The target is a DUF4843 domain-containing protein from Mucilaginibacter.

Target sequence: MKRILTIVCSAVMLLSVSSCTKKYITPNPNFSVFATVQPSDWLLSDDGKSYNASINVADITSDAASYDGVIVAISYADEVYEQIPEVYGGTSFSYTYNSGNGSQPGNLSIYAQSPDGTTPIQPTNAIKVKITLIGTN

Starting nanobody, numbered sequentially along the chain: EVQLVESGGGVVQPGGSLRLSCAASGFTFRDYEMSWVRQAPGKGPEWVSSISSYRGTKLYADSVKGRFTISRDNSKNTLYLQMNSLRPEDTALYYCAKEFISGGQPKYSSQGTLVTVSS

Modelled complex:
């Protein structure tokens, strides 16, 4: 009798059904993806009021943009994370995201500016970004 | 130190196939979305394909859909590109990339792997 596979194989021989008792519990849909944003990655916005970093995120699909949560945190060092949007130390960090289409990945844009939204601020250190997708189903 | 080393390029006839590999080190590979980018002679870089870190969501440029397949093996820190039905316009130097930030500066130097499709 091979491990737990015998019970699973019986159900699987009926169209792979019983292999799923443990196996078809959907994995936790919540997960994180990371990006490192260097100072040179920030581009001045067209209105001149922020510096923007635009990160491609393939998992921000049409369904994810419509139904999932997207939580963003930033770290300057040592895996200490600050959740955004926030105002701290004279800088406002905020973000937007949209889904991709079949030809383009989804996008997350992070904005850095003065707290009143009038003056662009370019971060001077690398920022590790943690992007967490929260499933809703 | 982030290192990305591409291999598997070569010369093939139109309609042929190649499989590219990218060995990654210096970062936690499974945490990052990975991409293939190519640069044809005299042209700028062109995004080819991306694969997400967790869900394995795969995206392709229209020019390669149905012909190329991206995959990754997180246990081996390796990214792959299976290229089928190759055409002369696929001739380029191919690079893998850790996360893609639009308009950002290139962050990592790599030699790429050359793919030449000629009759």
């Amino acid at each position: 009798m091979k491990r737990i596979l015998t019970i699973v194989c019986s159900a699987v021989m009926l169209l792979s059904v019983s292999s799923c008792t443990k196996k078809y519990i959907t994995p936790n849909p919540n997960f994180s993806v990371f990006a490192t944003v260097q100072p040179s990655d920030w581009l001045l916005s067209d209105d001149g009021k922020s510096y923007n970093a635009s990160i491609n995120v393939a998992d921000i699909t049409s369904d994810a943009a419509s139904y999932d949560g997207v939580i963003v945190a930033i770290s300057y060092a040592d895996e200490v994370y600050e959740q955004i949007p926030e105002v701290y130390g004279g800088t406002s960090f905020s973000y937007t995201y949209n889904s991709g289409n079949g030809s383009q990945p989804g996008n997350l844009s992070i904005y850095a500016q003065s707290p009143d939204g009038t003056t662009p601020i370019q971060p001077t250190n690398a920022i590790k970004v943690k992007i967490t997708l929260i499933g809703t189903n | 130190e982030v290192q990305l080393v591409e291999s598997g390029g070569g010369v093939v006839q139109p309609g042929g196939s190649l499989r590219l590999s990218c060995a990654a080190s210096g970062f936690t590979f499974r945490d990052y979305e990975m991409s293939w980018v190519r640069q044809a002679p005299g042209k700028g870089p062109e995004w080819v394909s991306s694969i997400s870190s967790y869900r394995g969501t795969k995206l392709y440029a229209d020019s390669v859909k149905g012909r190329f397949t991206i995959s990754r093996d997180n246990s081996k820190n390796t990214l792959y590109l299976q290229m089928n039905s190759l055409r002369p316009e696929d001739t380029a130097l191919y690079y893998c990339a850790k996360e893609f930030i639009s308009g950002g500066q290139p962050k990592y130097s790599s030699q790429g792997t050359l793919v030449t499709v000629s009759s």

All structures and binding effects here are model predictions, and experiments might show something different.

## Mutant 1

The binder changes F to E at position 100, I to V at 101 and S to Y at 102. F100 and S102 pair their backbones with target N56 and S54. F100 also rests against N56, and I101 against target V37 and D41.

Computed binding goes down sharply. The backbone pairing survives, but E100 trades packing for a hydrogen bond and V101 no longer reaches target V37. Lost hydrophobic contact is a plausible cause, though no substitution is isolated.

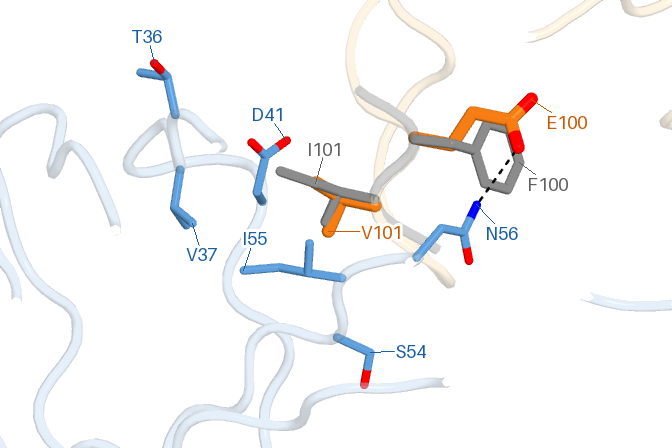
Binder F100 to E and I101 to V near target V37, D41 and N56, with old side chains gray, new ones orange and target residues blue. Each close-up shows one of several predicted models, with close polar atoms joined by dashes; the description keeps to bonds found in a majority of the models.

## Mutant 2

S to D at position 102 places an acid where the binder's backbone meets target S54.

Predicted affinity is essentially unchanged, and the parent sequence stays. D102 keeps the pairing and adds a hydrogen bond to target N56, to no evident benefit.

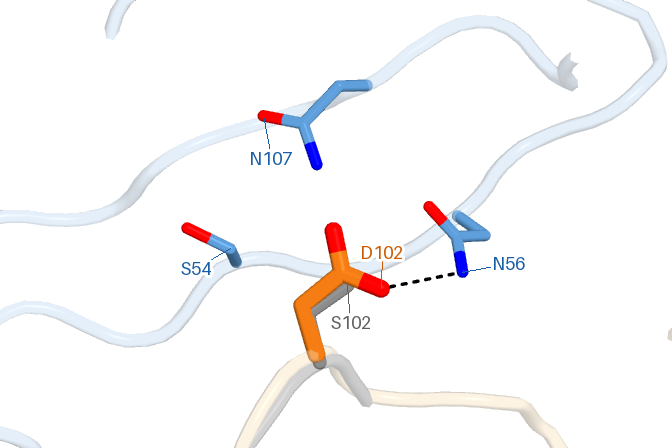
Binder S102 to D beside target S54, N56 and N107.

## Mutant 3

E to Q at position 33 neutralizes a binder residue that lies against target V57 and A58 and hydrogen-bonds to the A58 backbone.

The mutant ranks lower. Q33 gains a bond to the backbone of target N56 but stops packing against A58, and binder I101 loses target V37. The amide may settle differently and disturb its neighbors.

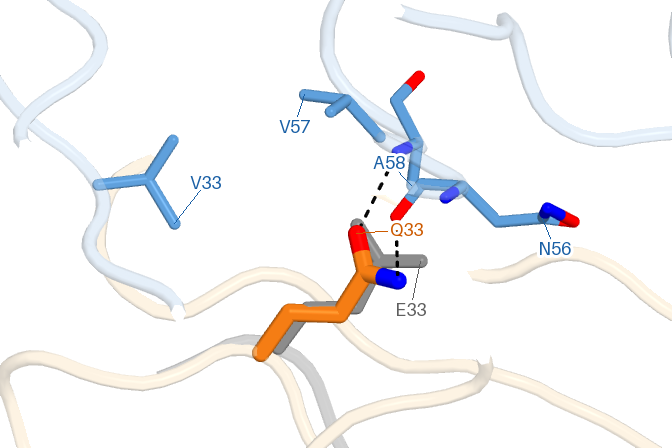
Binder E33 to Q among target V33, N56, V57 and A58.

## Mutant 4

This mutant combines E to I at position 33, S to Q at 52 and I to Y at 101. In the parent sequence, E33 meets target V57 and A58, S52 bonds to target D59, and I101 touches target V37 and D41.

The calculation strongly disfavors it and finds no reliable binding arrangement. Crowding or lost hydrogen bonds could be responsible.

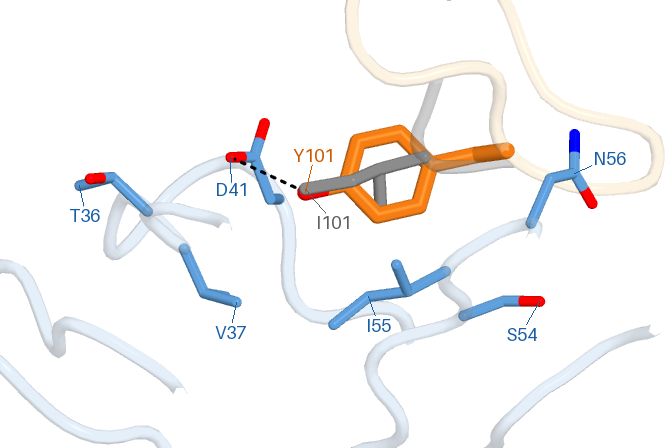
Binder I101 to Y near target V37, D41 and I55.

## Mutant 5

The substitutions are D to N at position 31, T to Y at 57 and S to G at 102. Binder D31 and S102 pair with the backbones of target F34 and S54, while T57 touches target A58 and bonds to D59.

Predicted affinity decreases greatly, and the binder's placement becomes uncertain. Tyrosine may be too large here, or glycine may loosen the loop.

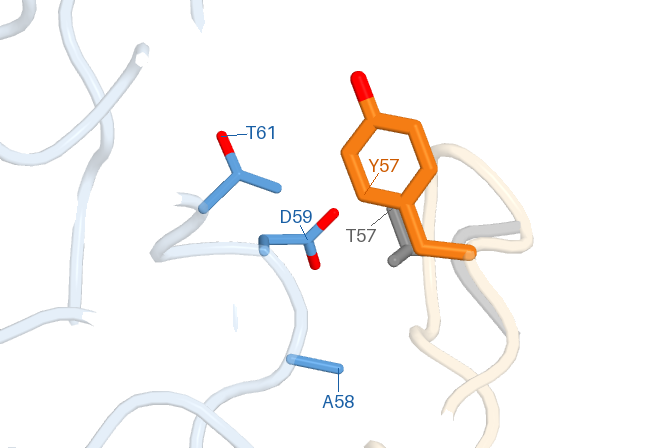
Binder T57 to Y beside target A58, D59 and T61.

## Mutant 6

The binder takes R to H at position 55, I to M at 101 and S to T at 102. R55 contacts target F31 and D59 and forms a salt bridge with D68. I101 sits against target V37 and D41, and S102 pairs with target S54.

By the model, this mutant is much less likely to bind. No dependable complex emerges, so contacts cannot show why.

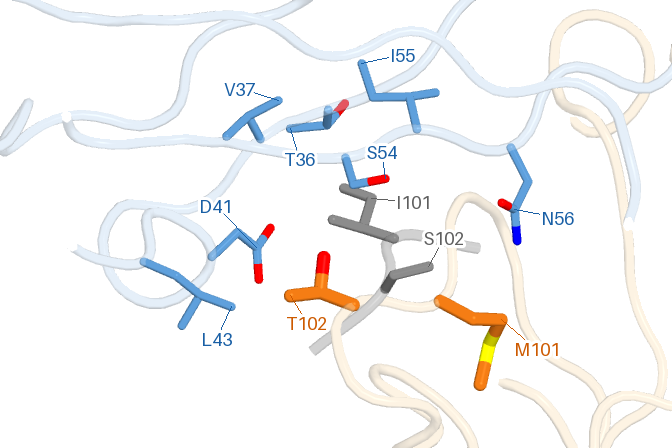
Binder I101 to M and S102 to T near target V37, D41 and S54.

## Mutant 7

G to V at position 103 adds a side chain where the binder only grazes target L43.

Computed binding goes down. V103 now packs against L43, but binder Q105 and K107 lose hydrogen bonds to target D41 and T36, respectively. Glycine may allow a loop shape that valine resists.

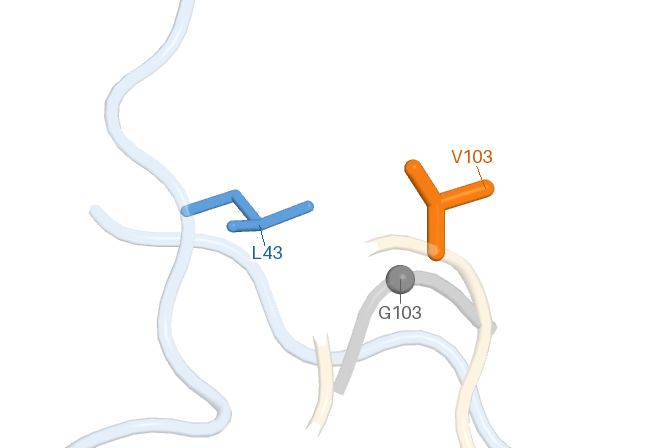
Binder G103 to V next to target L43.

## Mutant 8

Here Y to W at position 32 joins S to T at 102 and G to I at 104. Binder Y32 lies against target F34 and A35, S102 pairs with target S54, and G104 brushes target D41.

The mutant ranks far lower, without a trustworthy bound structure. Added bulk is a possible cause, but the substitutions cannot be judged separately.

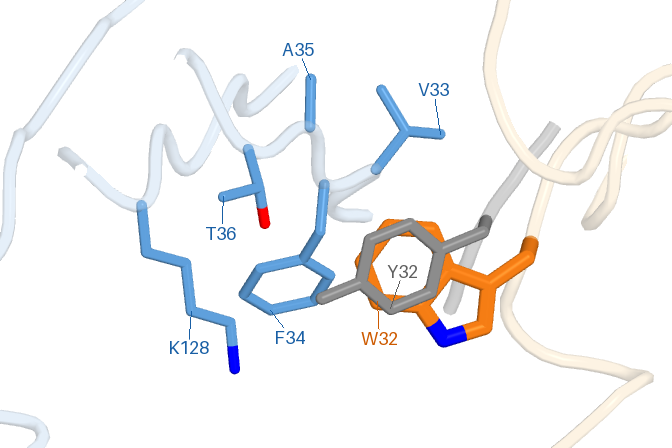
Binder Y32 to W near target F34, A35 and K128.

## Mutant 9

E to V at position 33 shortens the binder side chain that reaches target V57 and A58.

Predicted affinity decreases steeply, and the model cannot place the binder with confidence. Valine's side chain cannot hydrogen-bond to the target backbone, which may explain why it fares worse than glutamine.

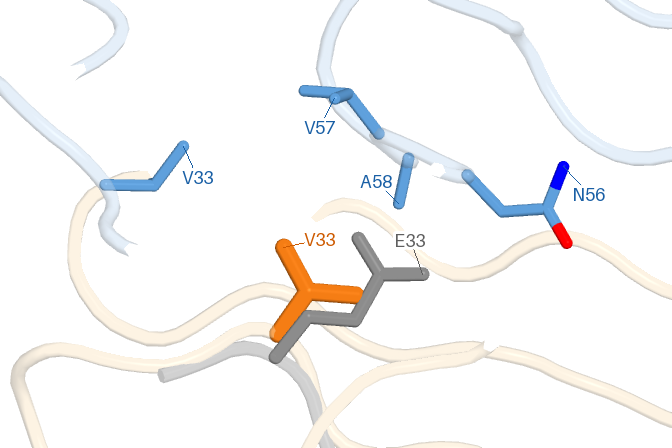
Binder E33 to V among target V33, N56, V57 and A58.

## Mutant 10

The changes are D to T at position 31, E to I at 33 and K to T at 107. Binder D31 pairs with target F34, and E33 bonds to target A58. Binder K107 bonds to target T36 and forms a salt bridge with D41.

The combination is heavily disfavored by the calculation and yields no reliable complex. Given mutant 9, losing E33 might suffice, though the salt bridge could matter too.

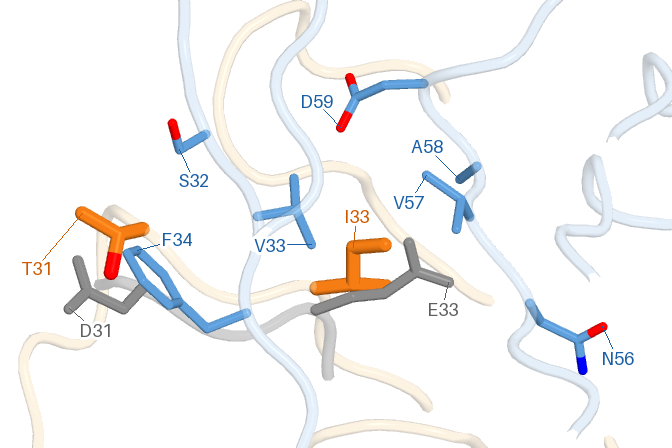
Binder E33 to I and D31 to T near target F34, V57 and A58.

## Mutant 11

This mutant carries K to T at position 58, S to Y at 102 and G to S at 104. Binder K58 has no persistent target contact, S102 pairs with target S54, and G104 skims target D41.

Computed binding goes up, and this becomes the parent sequence. Y102 keeps the backbone pairing, while binder K107 gains packing against target D41 and Q105 loses its bond there. The substituted residues' own contacts hardly change, so they do not explain the gain, and none can take the credit alone.

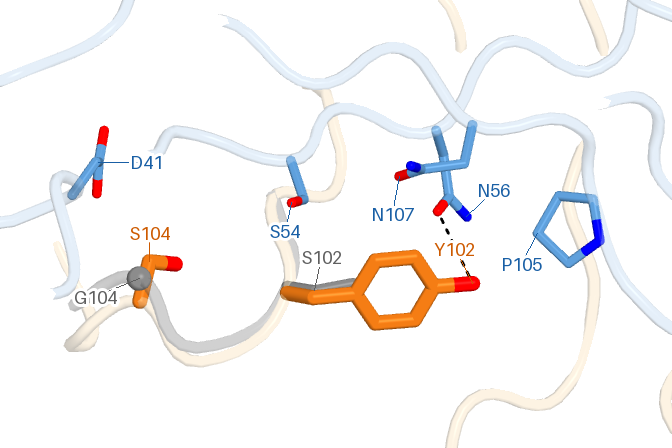
Binder S102 to Y and G104 to S near target D41, S54 and N56.

## Mutant 12

Q to P at position 105 replaces a binder residue that now lacks lasting contact with the target.

The mutant ranks about level with the parent sequence and is not kept. Proline makes no steady contact either, and binder K107 loses its packing against target D41 at no clear cost.

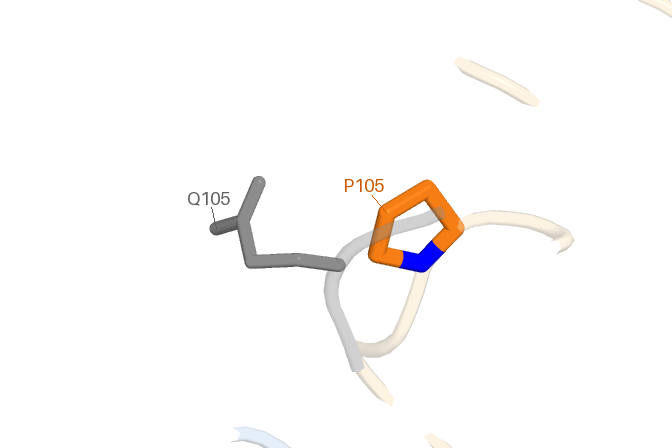
Binder Q105 to P, with no target residue close enough to draw.

## Mutant 13

The binder changes S to F at position 52, Y to S at 54 and I to W at 101. S52 bonds to target D59, Y54 leans on target F31, and I101 meets target V37 and D41.

The model finds binding much less likely and leaves the arrangement unresolved. The large rings may not fit, and serine would offer target F31 little surface.

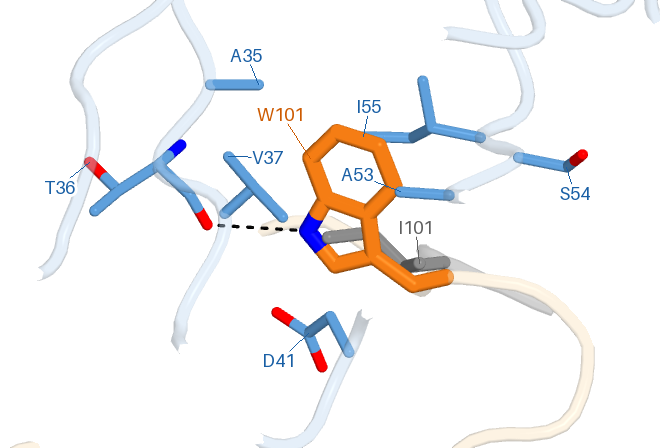
Binder I101 to W near target V37, D41 and I55.

## Mutant 14

S to N at position 52 swaps an amide for the binder hydroxyl that bonds to target D59.

Computed binding goes down a long way. N52 still bonds to D59, but binder E33 now sits close to that target acid, and binder R55, T57 and L59 lose packing. The larger residue probably distorts the site and brings like charges together.

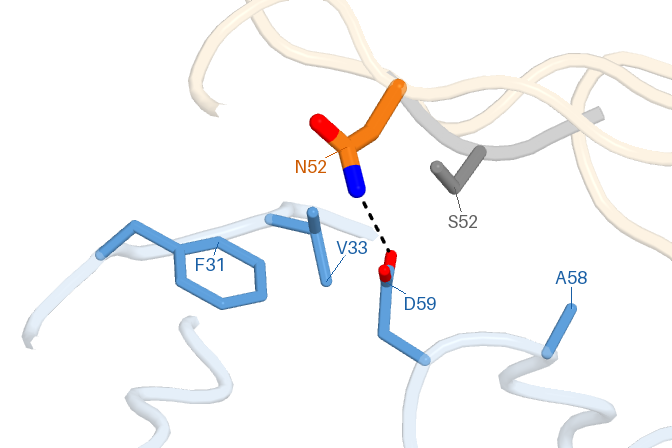
Binder S52 to N among target F31, V33, A58 and D59.

## Mutant 15

S to G at position 53 removes a binder side chain in faint contact with target S32 and V33.

The calculation favors this substitution, and it is carried forward. G53 has no stable target contact, and binder K107 loses packing against target D41. The contacts do not account for the gain, although glycine might let the loop relax.

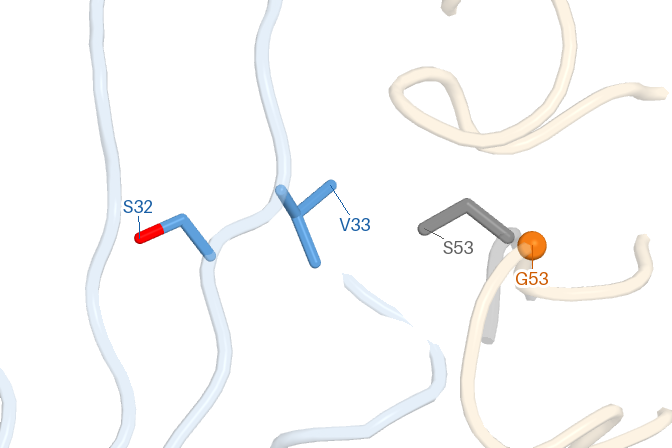
Binder S53 to G beside target S32 and V33.

## Mutant 16

Y to F at position 32 takes the hydroxyl off the binder ring that rests on target F34 and A35.

Predicted affinity decreases, so tyrosine stays. F32 touches the same residues, suggesting that the hydroxyl has a role the contacts do not reveal.

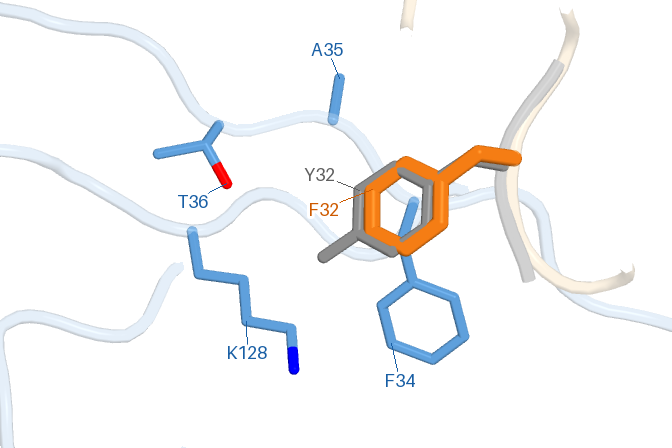
Binder Y32 to F near target F34, A35, T36 and K128.

## Mutant 17

R to S at position 30 trims a charged binder residue with no consistent target partner.

The mutant ranks higher and is kept. S30 has no steady partner either, but binder W47, T57 and L59 gain packing against target G102, D59 and G100, respectively. Binder R55 leaves target D59, and L59 leaves target P105. The benefit appears to be indirect.

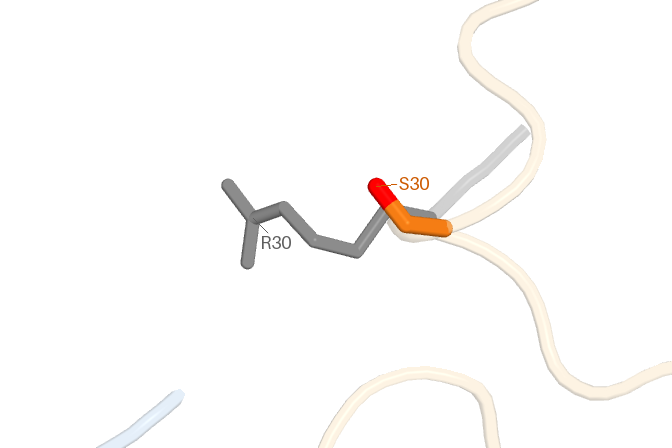
Binder R30 to S, with no target residue within drawing range.

## The resulting design

Mutant 17 is the best overall and ranks far higher than the start. It carries R to S at position 30, S to G at 53, K to T at 58, S to Y at 102 and G to S at 104.

Final sequence: EVQLVESGGGVVQPGGSLRLSCAASGFTFSDYEMSWVRQAPGKGPEWVSSISGYRGTTLYADSVKGRFTISRDNSKNTLYLQMNSLRPEDTALYYCAKEFIYGSQPKYSSQGTLVTVSS

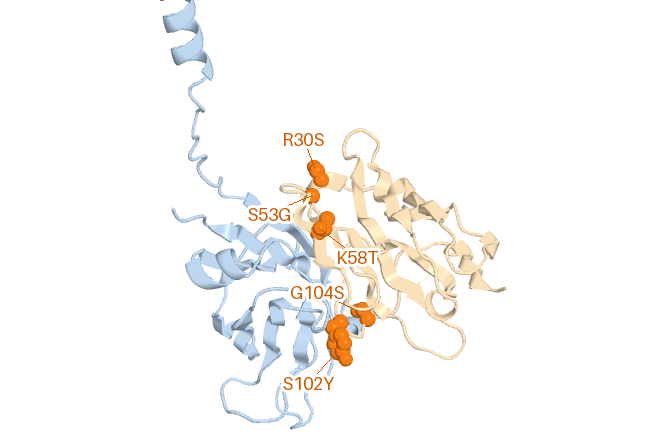
The final complex, with the target pale blue, the binder pale orange and side chains that differ from the start as orange spheres.

In the confidently predicted interface, binder D31, F100 and Y102 pair backbone to backbone with target F34, N56 and S54. Position 102 keeps that pairing as serine, aspartate or tyrosine. Binder Y54 and R55 cover target F31, while S104 and K107 engage target D41.

The predictions most clearly favor a binder with glutamate at 33 against target V57 and A58, a small hydroxyl at 52 for target D59, tyrosine at 32 over target F34 and A35, and glycine at 103. Hydrophobic residues at 100 and 101 and a positive charge at 107 also look worth keeping, though that evidence comes from combined substitutions.

The calculations favor small residues at the peripheral positions 30 and 53. They argue against branched hydrophobic residues at 33 or 103 and against enlarging position 52, even when its hydrogen bond survives.